# A nanobody against a Salinarimonas ramus antitoxin-like protein

The target is an Xre/MbcA/ParS-like antitoxin protein from Salinarimonas ramus, or possibly just one domain of it, and the binder is a 112-residue nanobody.

Target sequence: MARGVCGRLDVIRDKGMIPSADLAKIIDASPETVSRWRQGRAHPRPEAERMILQLEYVVEQLSGIYEPAEARLWLFSPQKLLDGATPVDAIRQGRIDDVRRLVDESRDGVYM

Starting nanobody: EVQLVESGGGLVQAGGSLRLSCVASGIGSSLDYMAWYRQPPGNERDWVATIRDDSTDYADSVKGRFTVSRDNAKNTLYLQMNSLEPEDTATYYCWDIMTFIWGQGTLVTVSS

Predicted complex (target, then binder):
Amino acid sequence: MARGVCGRLDVIRDKGMIPSADLAKIIDASPETVSRWRQGRAHPRPEAERMILQLEYVVEQLSGIYEPAEARLWLFSPQKLLDGATPVDAIRQGRIDDVRRLVDESRDGVYM
Amino acid sequence: EVQLVESGGGLVQAGGSLRLSCVASGIGSSLDYMAWYRQPPGNERDWVATIRDDSTDYADSVKGRFTVSRDNAKNTLYLQMNSLEPEDTATYYCWDIMTFIWGQGTLVTVSS
């Protein structure tokens, strides 16, 4: 099992269908910077690490109910319960509690 | 609303050991997604370890010397630090990834 940041990025890629290029855009980092994290040559600063860890958490939760393509669609689609924001945007904005609530409702099958 | 309080820091000679504690309290507190960071004097915070459910990842510089553990009954995260080196001198912080709450830190000084 891959460890550290590389393993977190693998989960995001494999279970969320979000490759490193897309992740770089999400967290406002260059592709070169993400490559350095993946190689273990650098560790992300706290703000970037927050977003990586929170995105990984959400992707893991979604993997129990969605295939990777479906999880990606969910993450990048505007959500009424997020006031029209996408879950990715909400994570970037520090709204992880709102995203967690929406994930819980999706897992419970509650229609909103 | 989540609060984290670190303790257990102090002065220790090189080769020695310390155990740091991080007590979590407040509504929504959990030990499932936590991290330890440290800030050496005059430097930025460096990553030490990340706890994700039942797995823990360590920075290469501390692997084999530091161990994270939890006591869920006490809602406490521990960092056992063995074979301490002068470069381990830093203020150590615990961090709740889901709430983005940091503790206030506990100072560890390792003398040569």
């Amino acid at each position: 099992m891959a460890r550290g940041v590389c393993g977190r990025l693998d989960v995001i890629r494999d279970k969320g269908m979000i490759p490193s290029a897309d992740l770089a855009k999400i967290i406002d980092a260059s592709p070169e910077t993400v490559s350095r994290w993946r190689q273990g040559r650098a560790h992300p600063r706290p703000e970037a690490e927050r977003m990586i860890l929170q995105l990984e958490y959400v992707v893991e939760q979604l993997s129990g109910i969605y295939e990777p393509a479906e999880a990606r669609l969910w993450l990048f689609s505007p959500q009424k319960l997020l006031d029209g924001a996408t879950p990715v945007d909400a994570i970037r904005q520090g709204r992880i509690d709102d995203v967690r609530r929406l994930v819980d409702e999706s897992r419970d099958g509650v229609y909103m | 609303e989540v609060q984290l309080v670190e303790s257990g820091g102090g002065l220790v000679q090189a080769g020695g050991s310390l155990r740091l504690s991080c007590v979590a309290s407040g509504i929504g507190s959990s030990l499932d997604y936590m991290a330890w960071y440290r800030q050496p004097p005059g430097n930025e915070r460096d990553w030490v370890a990340t706890i994700r459910d039942d797995s823990t990842d360590y920075a290469d510089s501390v692997k084999g010397r530091f161990t994270v553990s939890r006591d869920n009954a006490k809602n406490t995260l521990y960092l056992q630090m063995n074979s301490l080196e002068p470069e381990d001198t830093a203020t150590y912080y615990c961090w709740d990834i889901m709430t983005f709450i940091w503790g206030q830190g506990t100072l560890v000084t390792v003398s040569s």

Numbering runs sequentially along each chain and follows no antibody scheme. Both the structures and the effects of substitutions come from computational prediction, not from measurement.

The starting design lies across a largely helical surface. Its CDR3 residues W95, I97, M98 and F100 pack along the target's E49, R50, L53, Y57 and R100, and Y33 of CDR1 also rests on target Y57. In CDR2, R52 forms a salt bridge with target E56, and D57 forms one with target R8. The framework takes part too: Y37, E44, W47 and W102 meet the target between H43 and E49.

Each trial modifies the best design so far, called the incumbent, and is judged against it.

## Trial 1: R52H/D57W/I97M

R52H/D57W/I97M is predicted to impair binding severely. The CDR2 substitutions remove the charges that pair with target E56 and R8, while methionine replaces the branched CDR3 side chain lying on target L53. The variant has no reliable modelled pose, and the loss cannot be assigned to any one change.

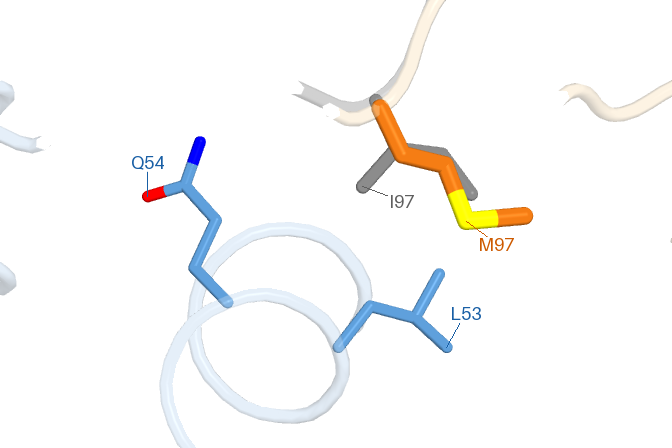
I97M near target L53 and Q54, with the variant laid onto the earlier pose; in close-ups the old side chain is gray, the new one orange and the target blue. Each close-up shows one of several predicted models, with close polar atoms joined by dashes; the text counts only contacts that most of the models share.

## Trial 2: F100L

F100L, in CDR3, is predicted to strengthen binding. Leucine packs against target R50 as phenylalanine did, although the binder's W95 loses contact with target E49. A smaller aliphatic group may fit the arginine's hydrocarbon stem better, but the contacts show no clear cause. This variant becomes the incumbent.

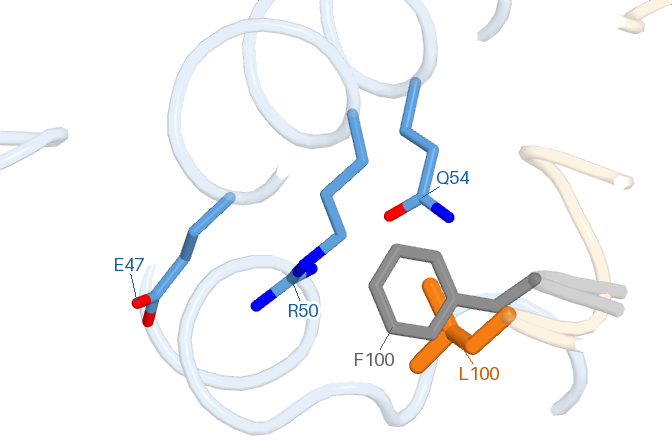
F100L beside target E47, R50 and Q54.

## Trial 3: Y33H/D53M

Y33H/D53M is predicted to be deleterious. Histidine in CDR1 still packs on target Y57, and neither aspartate nor methionine at CDR2 position 53 holds a steady contact. These contacts leave the decline unexplained, and the pair is not kept.

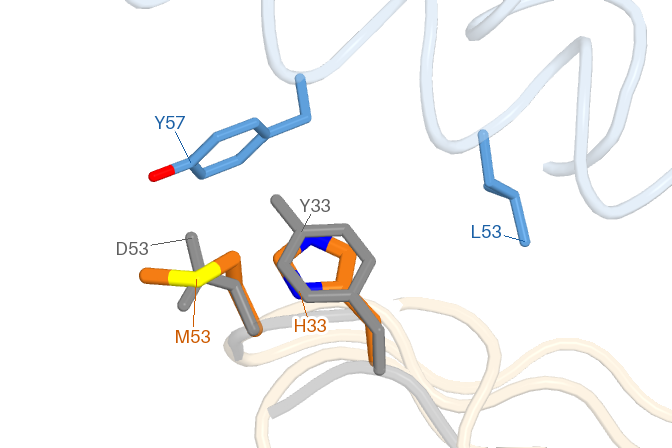
Y33H and D53M with target L53 and Y57.

## Trial 4: R52L/I97S

A large loss of binding is predicted for R52L/I97S. In the incumbent, R52 forms salt bridges with target E56 and E60, while I97 packs on target R50 and L53. Leucine cannot pair with the acids, and serine offers less nonpolar surface. With no dependable pose, their separate effects are unclear.

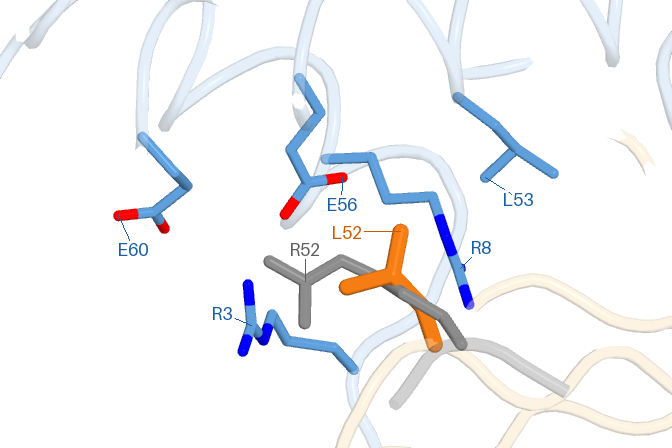
R52L among target R3, R8, L53, E56 and E60.

## Trial 5: R52L/D53M/I97S

R52L/D53M/I97S is predicted to weaken binding greatly. It adds to the previous pair a methionine in place of the binder's D53, which has no steady target partner. The salt bridges of R52 are again forfeited, and the complex remains poorly defined.

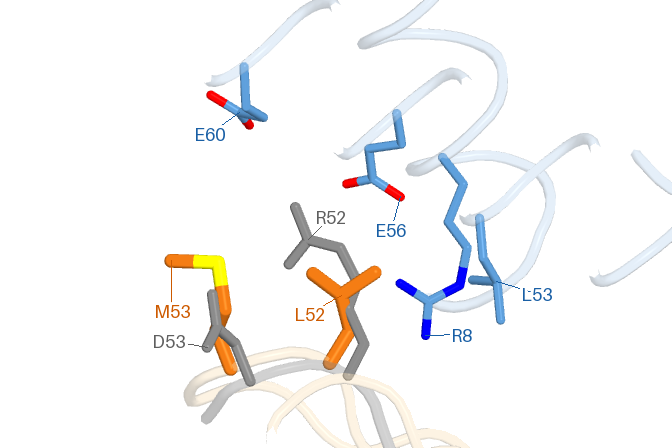
R52L and D53M near target R8, L53, E56 and E60.

## Trial 6: R52L

R52L alone is predicted to be strongly deleterious, and it yields no trustworthy pose. The binder's arginine sits close to the like charge of target R8, but it also reaches target E56 and E60. In this incumbent, those attractions appear to be worth more than relief from the repulsion.

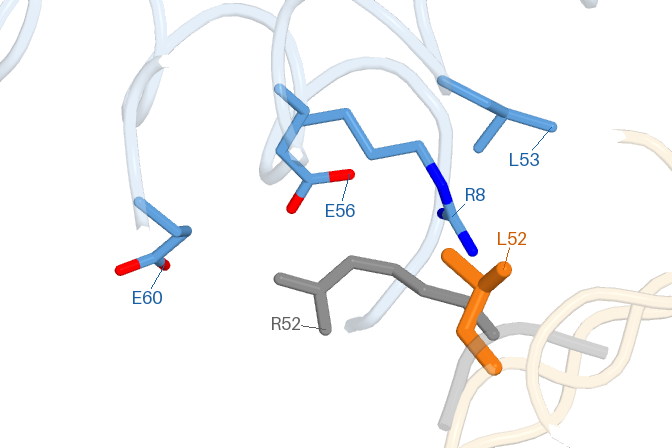
R52L with target R8, L53, E56 and E60.

## Trial 7: L31V/R52L/T99R

L31V/R52L/T99R is predicted to impair binding markedly. Neither L31 in CDR1 nor T99 in CDR3 has a steady target contact in the incumbent, and the variant cannot be placed with confidence. R52L already causes a large loss here, so little can be learned about its companions.

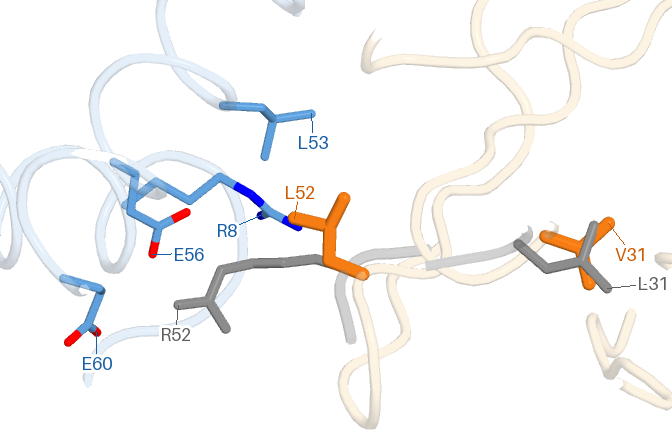
R52L and L31V, with the variant laid onto the earlier pose and target R8, L53, E56 and E60 drawn.

## Trial 8: R52N/D57N/M98F

Predicted binding weakens sharply with R52N/D57N/M98F. The asparagines neutralize the CDR2 residues that pair with target E56, E60 and R8. Phenylalanine puts a rigid ring where the flexible M98 fits against target Y57, I96 and R100. Lost charge pairing is a plausible cause, though no clear pose confirms it.

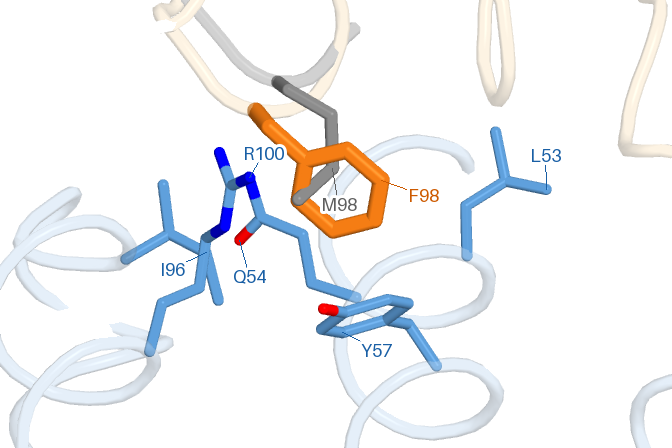
M98F among target L53, Q54, Y57, I96 and R100.

## Trial 9: R52I

R52I is predicted to be highly deleterious. Like leucine, isoleucine cannot form salt bridges with target E56 and E60, and the binder's placement becomes uncertain. The shared result suggests that the missing charge matters more in this setting than where the side chain branches.

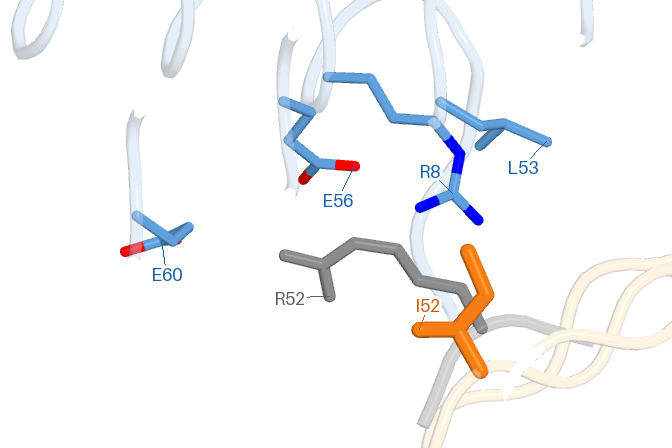
R52I near target R8, L53, E56 and E60.

## Trial 10: R52L/D53M

R52L/D53M is predicted to impair binding greatly. CDR2 exchanges adjacent charged residues for hydrophobic ones, and no convincing pose emerges. Methionine at binder position 53 is apparently not enough to replace the ionic links to target E56 and E60.

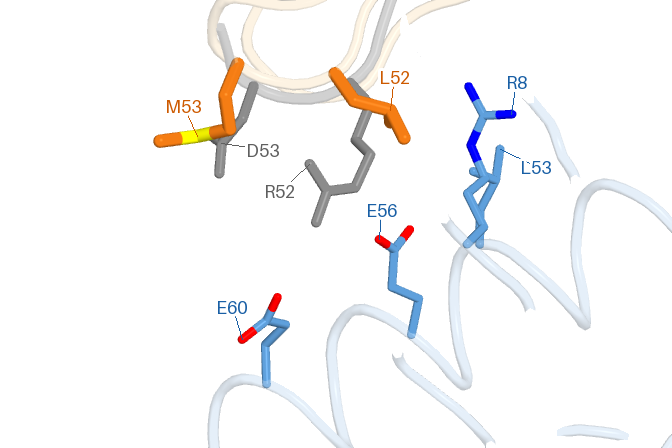
R52L and D53M beside target R8, L53, E56 and E60.

## Trial 11: T50S/I97M

T50S/I97M is predicted to weaken binding substantially. In the incumbent, T50 of CDR2 hydrogen-bonds to target E49, and I97 packs on target R50 and L53. Both replacements keep the general chemistry but give up branching near the backbone, which may alter the fit. The pose is too uncertain to tell which matters.

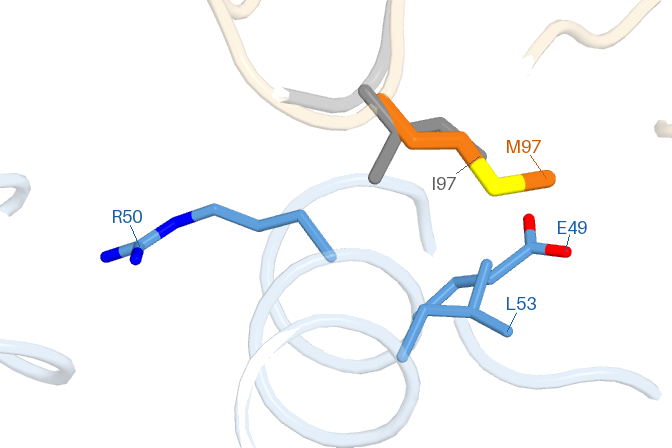
I97M with target E49, R50 and L53, the variant laid onto the earlier pose.

## Trial 12: R52K/D57S/M98F

R52K/D57S/M98F is predicted to impair binding. Lysine preserves the salt bridges to target E56 and E60, and phenylalanine keeps methionine's partners while adding target Q54. Serine, however, only grazes the target, losing aspartate's salt bridge to target R8 and its hydrogen bond to the backbone of target G4. That is the most visible cost, although it is not isolated.

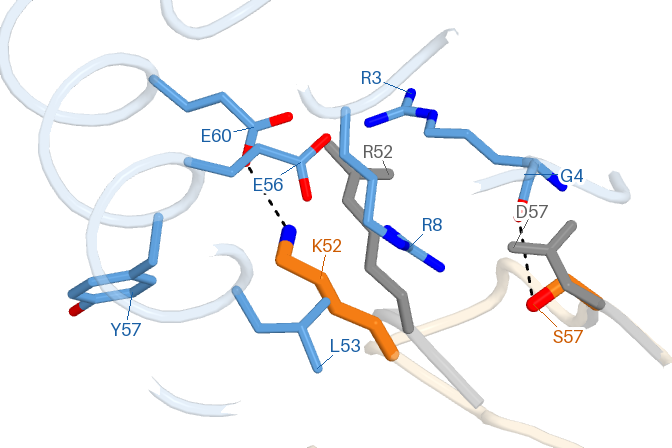
R52K and D57S with target R3, G4, R8, L53, E56, Y57 and E60.

## Trial 13: W95I/L100E

The CDR3 pair W95I/L100E is predicted to be deleterious. Glutamate gains a salt bridge with target R50 and packs on target E47. Isoleucine only brushes target P46, whereas tryptophan covered both it and target R50. The binder's I97 gains contact with target E49 but loses its backbone hydrogen bond to target Q54, and binder M98 leaves target Y57. The new ion pair seemingly cannot offset the disturbed packing.

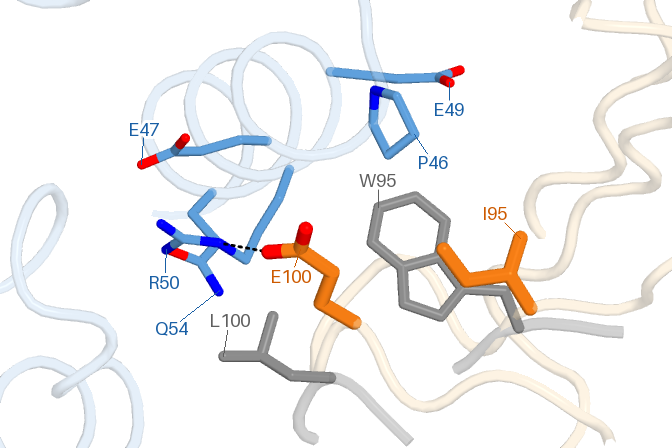
L100E and W95I near target P46, E47, E49, R50 and Q54.

## Trial 14: Y33N/T50S/R52N

Y33N/T50S/R52N is predicted to weaken binding drastically. On the binder, N33 no longer packs on target Y57, S50 loses the hydrogen bond to target E49, and N52 touches target R8 without bridging to the glutamates. Even the unchanged D57 loses its hold on target G4 and R8. Together, the shorter side chains appear to loosen the whole CDR2 side of the interface.

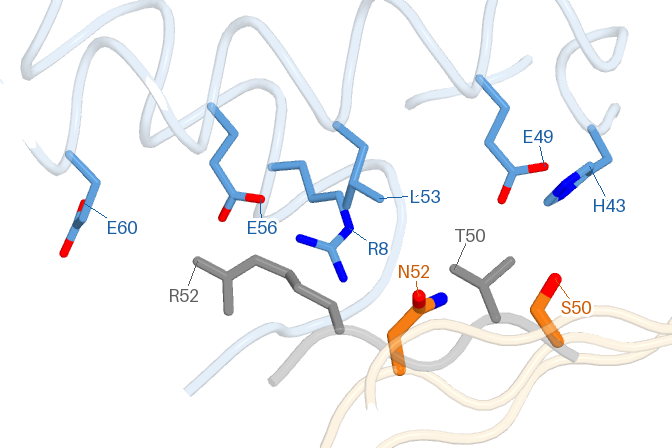
R52N and T50S with target R8, H43, E49, L53, E56 and E60.

## Trial 15: Y33I/R52N/I97E

Y33I/R52N/I97E is predicted to be severely deleterious. It removes the ring on target Y57 and the charge facing target E56 and E60, and it introduces a carboxylate where isoleucine met the nonpolar target L53. Any of these could contribute, and the model settles on no reliable arrangement.

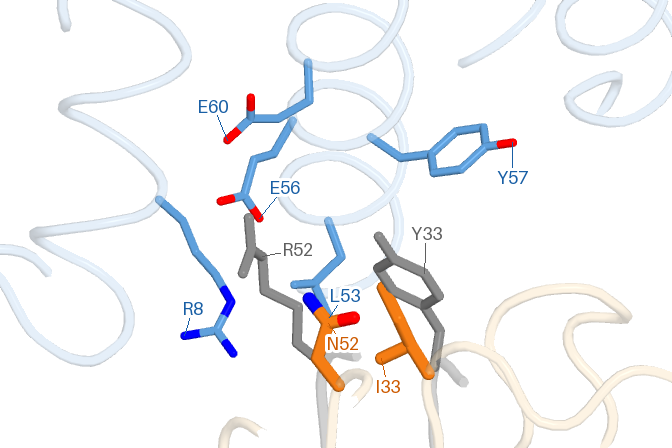
R52N and Y33I near target R8, L53, E56, Y57 and E60, with the variant laid onto the earlier pose.

## Trial 16: R52K/D57E

R52K/D57E is predicted to weaken binding, although it conserves both charges. Lysine keeps the salt bridge to target E60 but not the one to target E56. The longer glutamate still pairs with target R8 but loses the hydrogen bond to the backbone of target G4. Side-chain geometry therefore seems to count alongside charge.

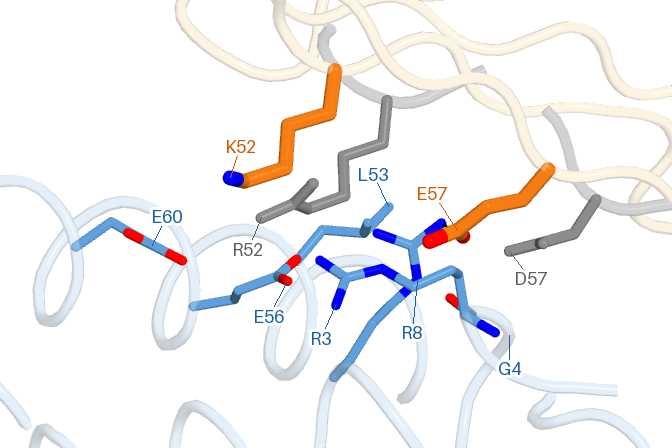
R52K and D57E among target R3, G4, R8, L53, E56 and E60.

## Trial 17: D53M/I97S

D53M/I97S is predicted to improve binding greatly. Methionine packs against target E60, where aspartate had no steady contact, and it removes a negative charge near an acidic patch. Serine retains contact with target R50 and L53 and the backbone hydrogen bond to target Q54, while binder W95 regains target E49.

The smaller residue may let CDR3 settle more comfortably, but neither substitution is tested alone. This pair is carried forward into the new incumbent. It also appeared in trial 5, where the additional R52L masked its benefit.

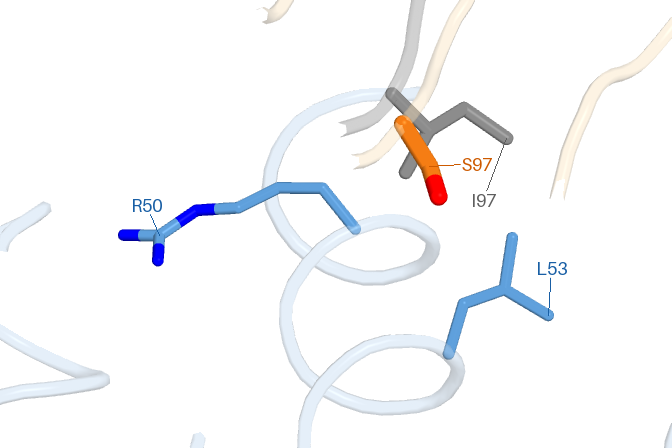
I97S beside target R50 and L53.

## Trial 18: L31V

L31V is predicted to impair binding severely. Neither side chain at this CDR1 position steadily touches the target, and the only contact change is a new hydrogen bond from binder W47 to target H43. The contacts do not account for the loss, though leucine may help shape the loop. The incumbent stands.

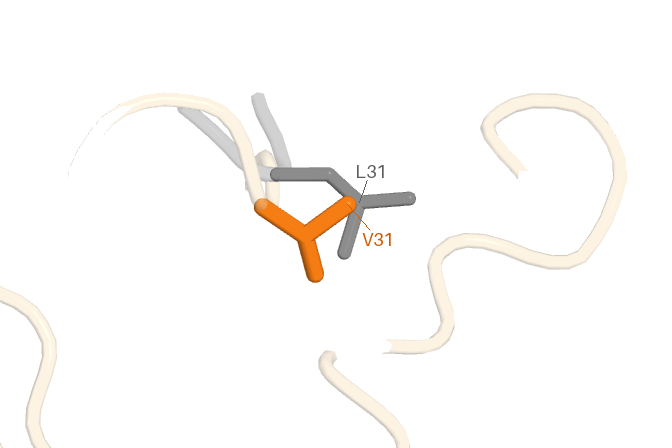
L31V, with no target residue close enough to be drawn.

## Trial 19: Y33H/R52L/D54G

Y33H/R52L/D54G is predicted to be beneficial. Leucine gives up the salt bridge to target E56 and the proximity to target R8, and now packs on target L53, E56 and Y57. Histidine withdraws from tyrosine's place on target L53 and Y57, keeping only a light touch. Binder position 54 has no steady contact before or after. Elsewhere, binder M53 gains target Y57, binder S55 forms a backbone hydrogen bond with target R8, and binder S97 loses target R50.

This variant differs from that of trial 5 only by Y33H and D54G, so one or both make leucine acceptable. Histidine may clear space, or glycine may let CDR2 bend toward the target. All three substitutions are kept.

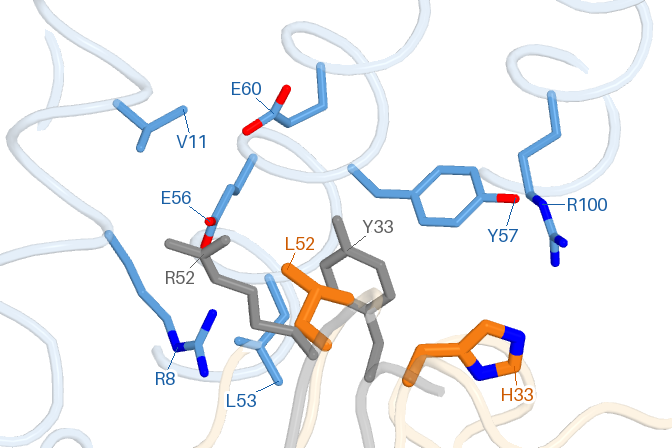
R52L and Y33H with target R8, V11, L53, E56, Y57, E60 and R100.

## The final design

The best design overall carries Y33H/R52L/D53M/D54G/I97S/F100L. It is predicted to bind far better than the starting nanobody, and its interface is modelled with confidence.

Final sequence: EVQLVESGGGLVQAGGSLRLSCVASGIGSSLDHMAWYRQPPGNERDWVATILMGSTDYADSVKGRFTVSRDNAKNTLYLQMNSLEPEDTATYYCWDSMTLIWGQGTLVTVSS

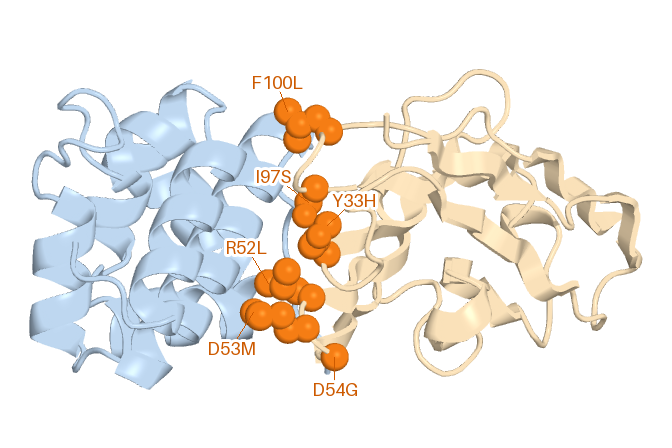
The final complex, with the target pale blue, the binder pale orange and the side chains that differ from the start as orange spheres.

## What this target wants from a binder

The predictions favor nonpolar packing along the target's helical face, bordered by well-placed polar contacts. In CDR3, that means a large aromatic at 95 over target P46, E49 and R50, and leucine at 100 against target R50. M98 covers target Q54, Y57 and R100. Position 97 can be as small as serine, at least alongside M53, since it holds target Q54 through its backbone.

In CDR2, the favored designs keep T50 bonded to target E49 and D57 paired with target R8, and they place M53 against target E60. Position 52 depends on its neighbors. With binder Y33 and D54 present, arginine facing the target's glutamates is preferred. With H33 and G54, leucine can instead pack on target L53 and Y57. The framework residues Y37, E44, W47 and W102, never varied here, complete the interface between target H43 and E49.

The predictions argue against removing the charge at binder position 52 without reshaping its surroundings, and against shortening L31, even though it makes no steady contact. Variants that replace D57 or shrink W95 also fare worse, although always in combination with other changes.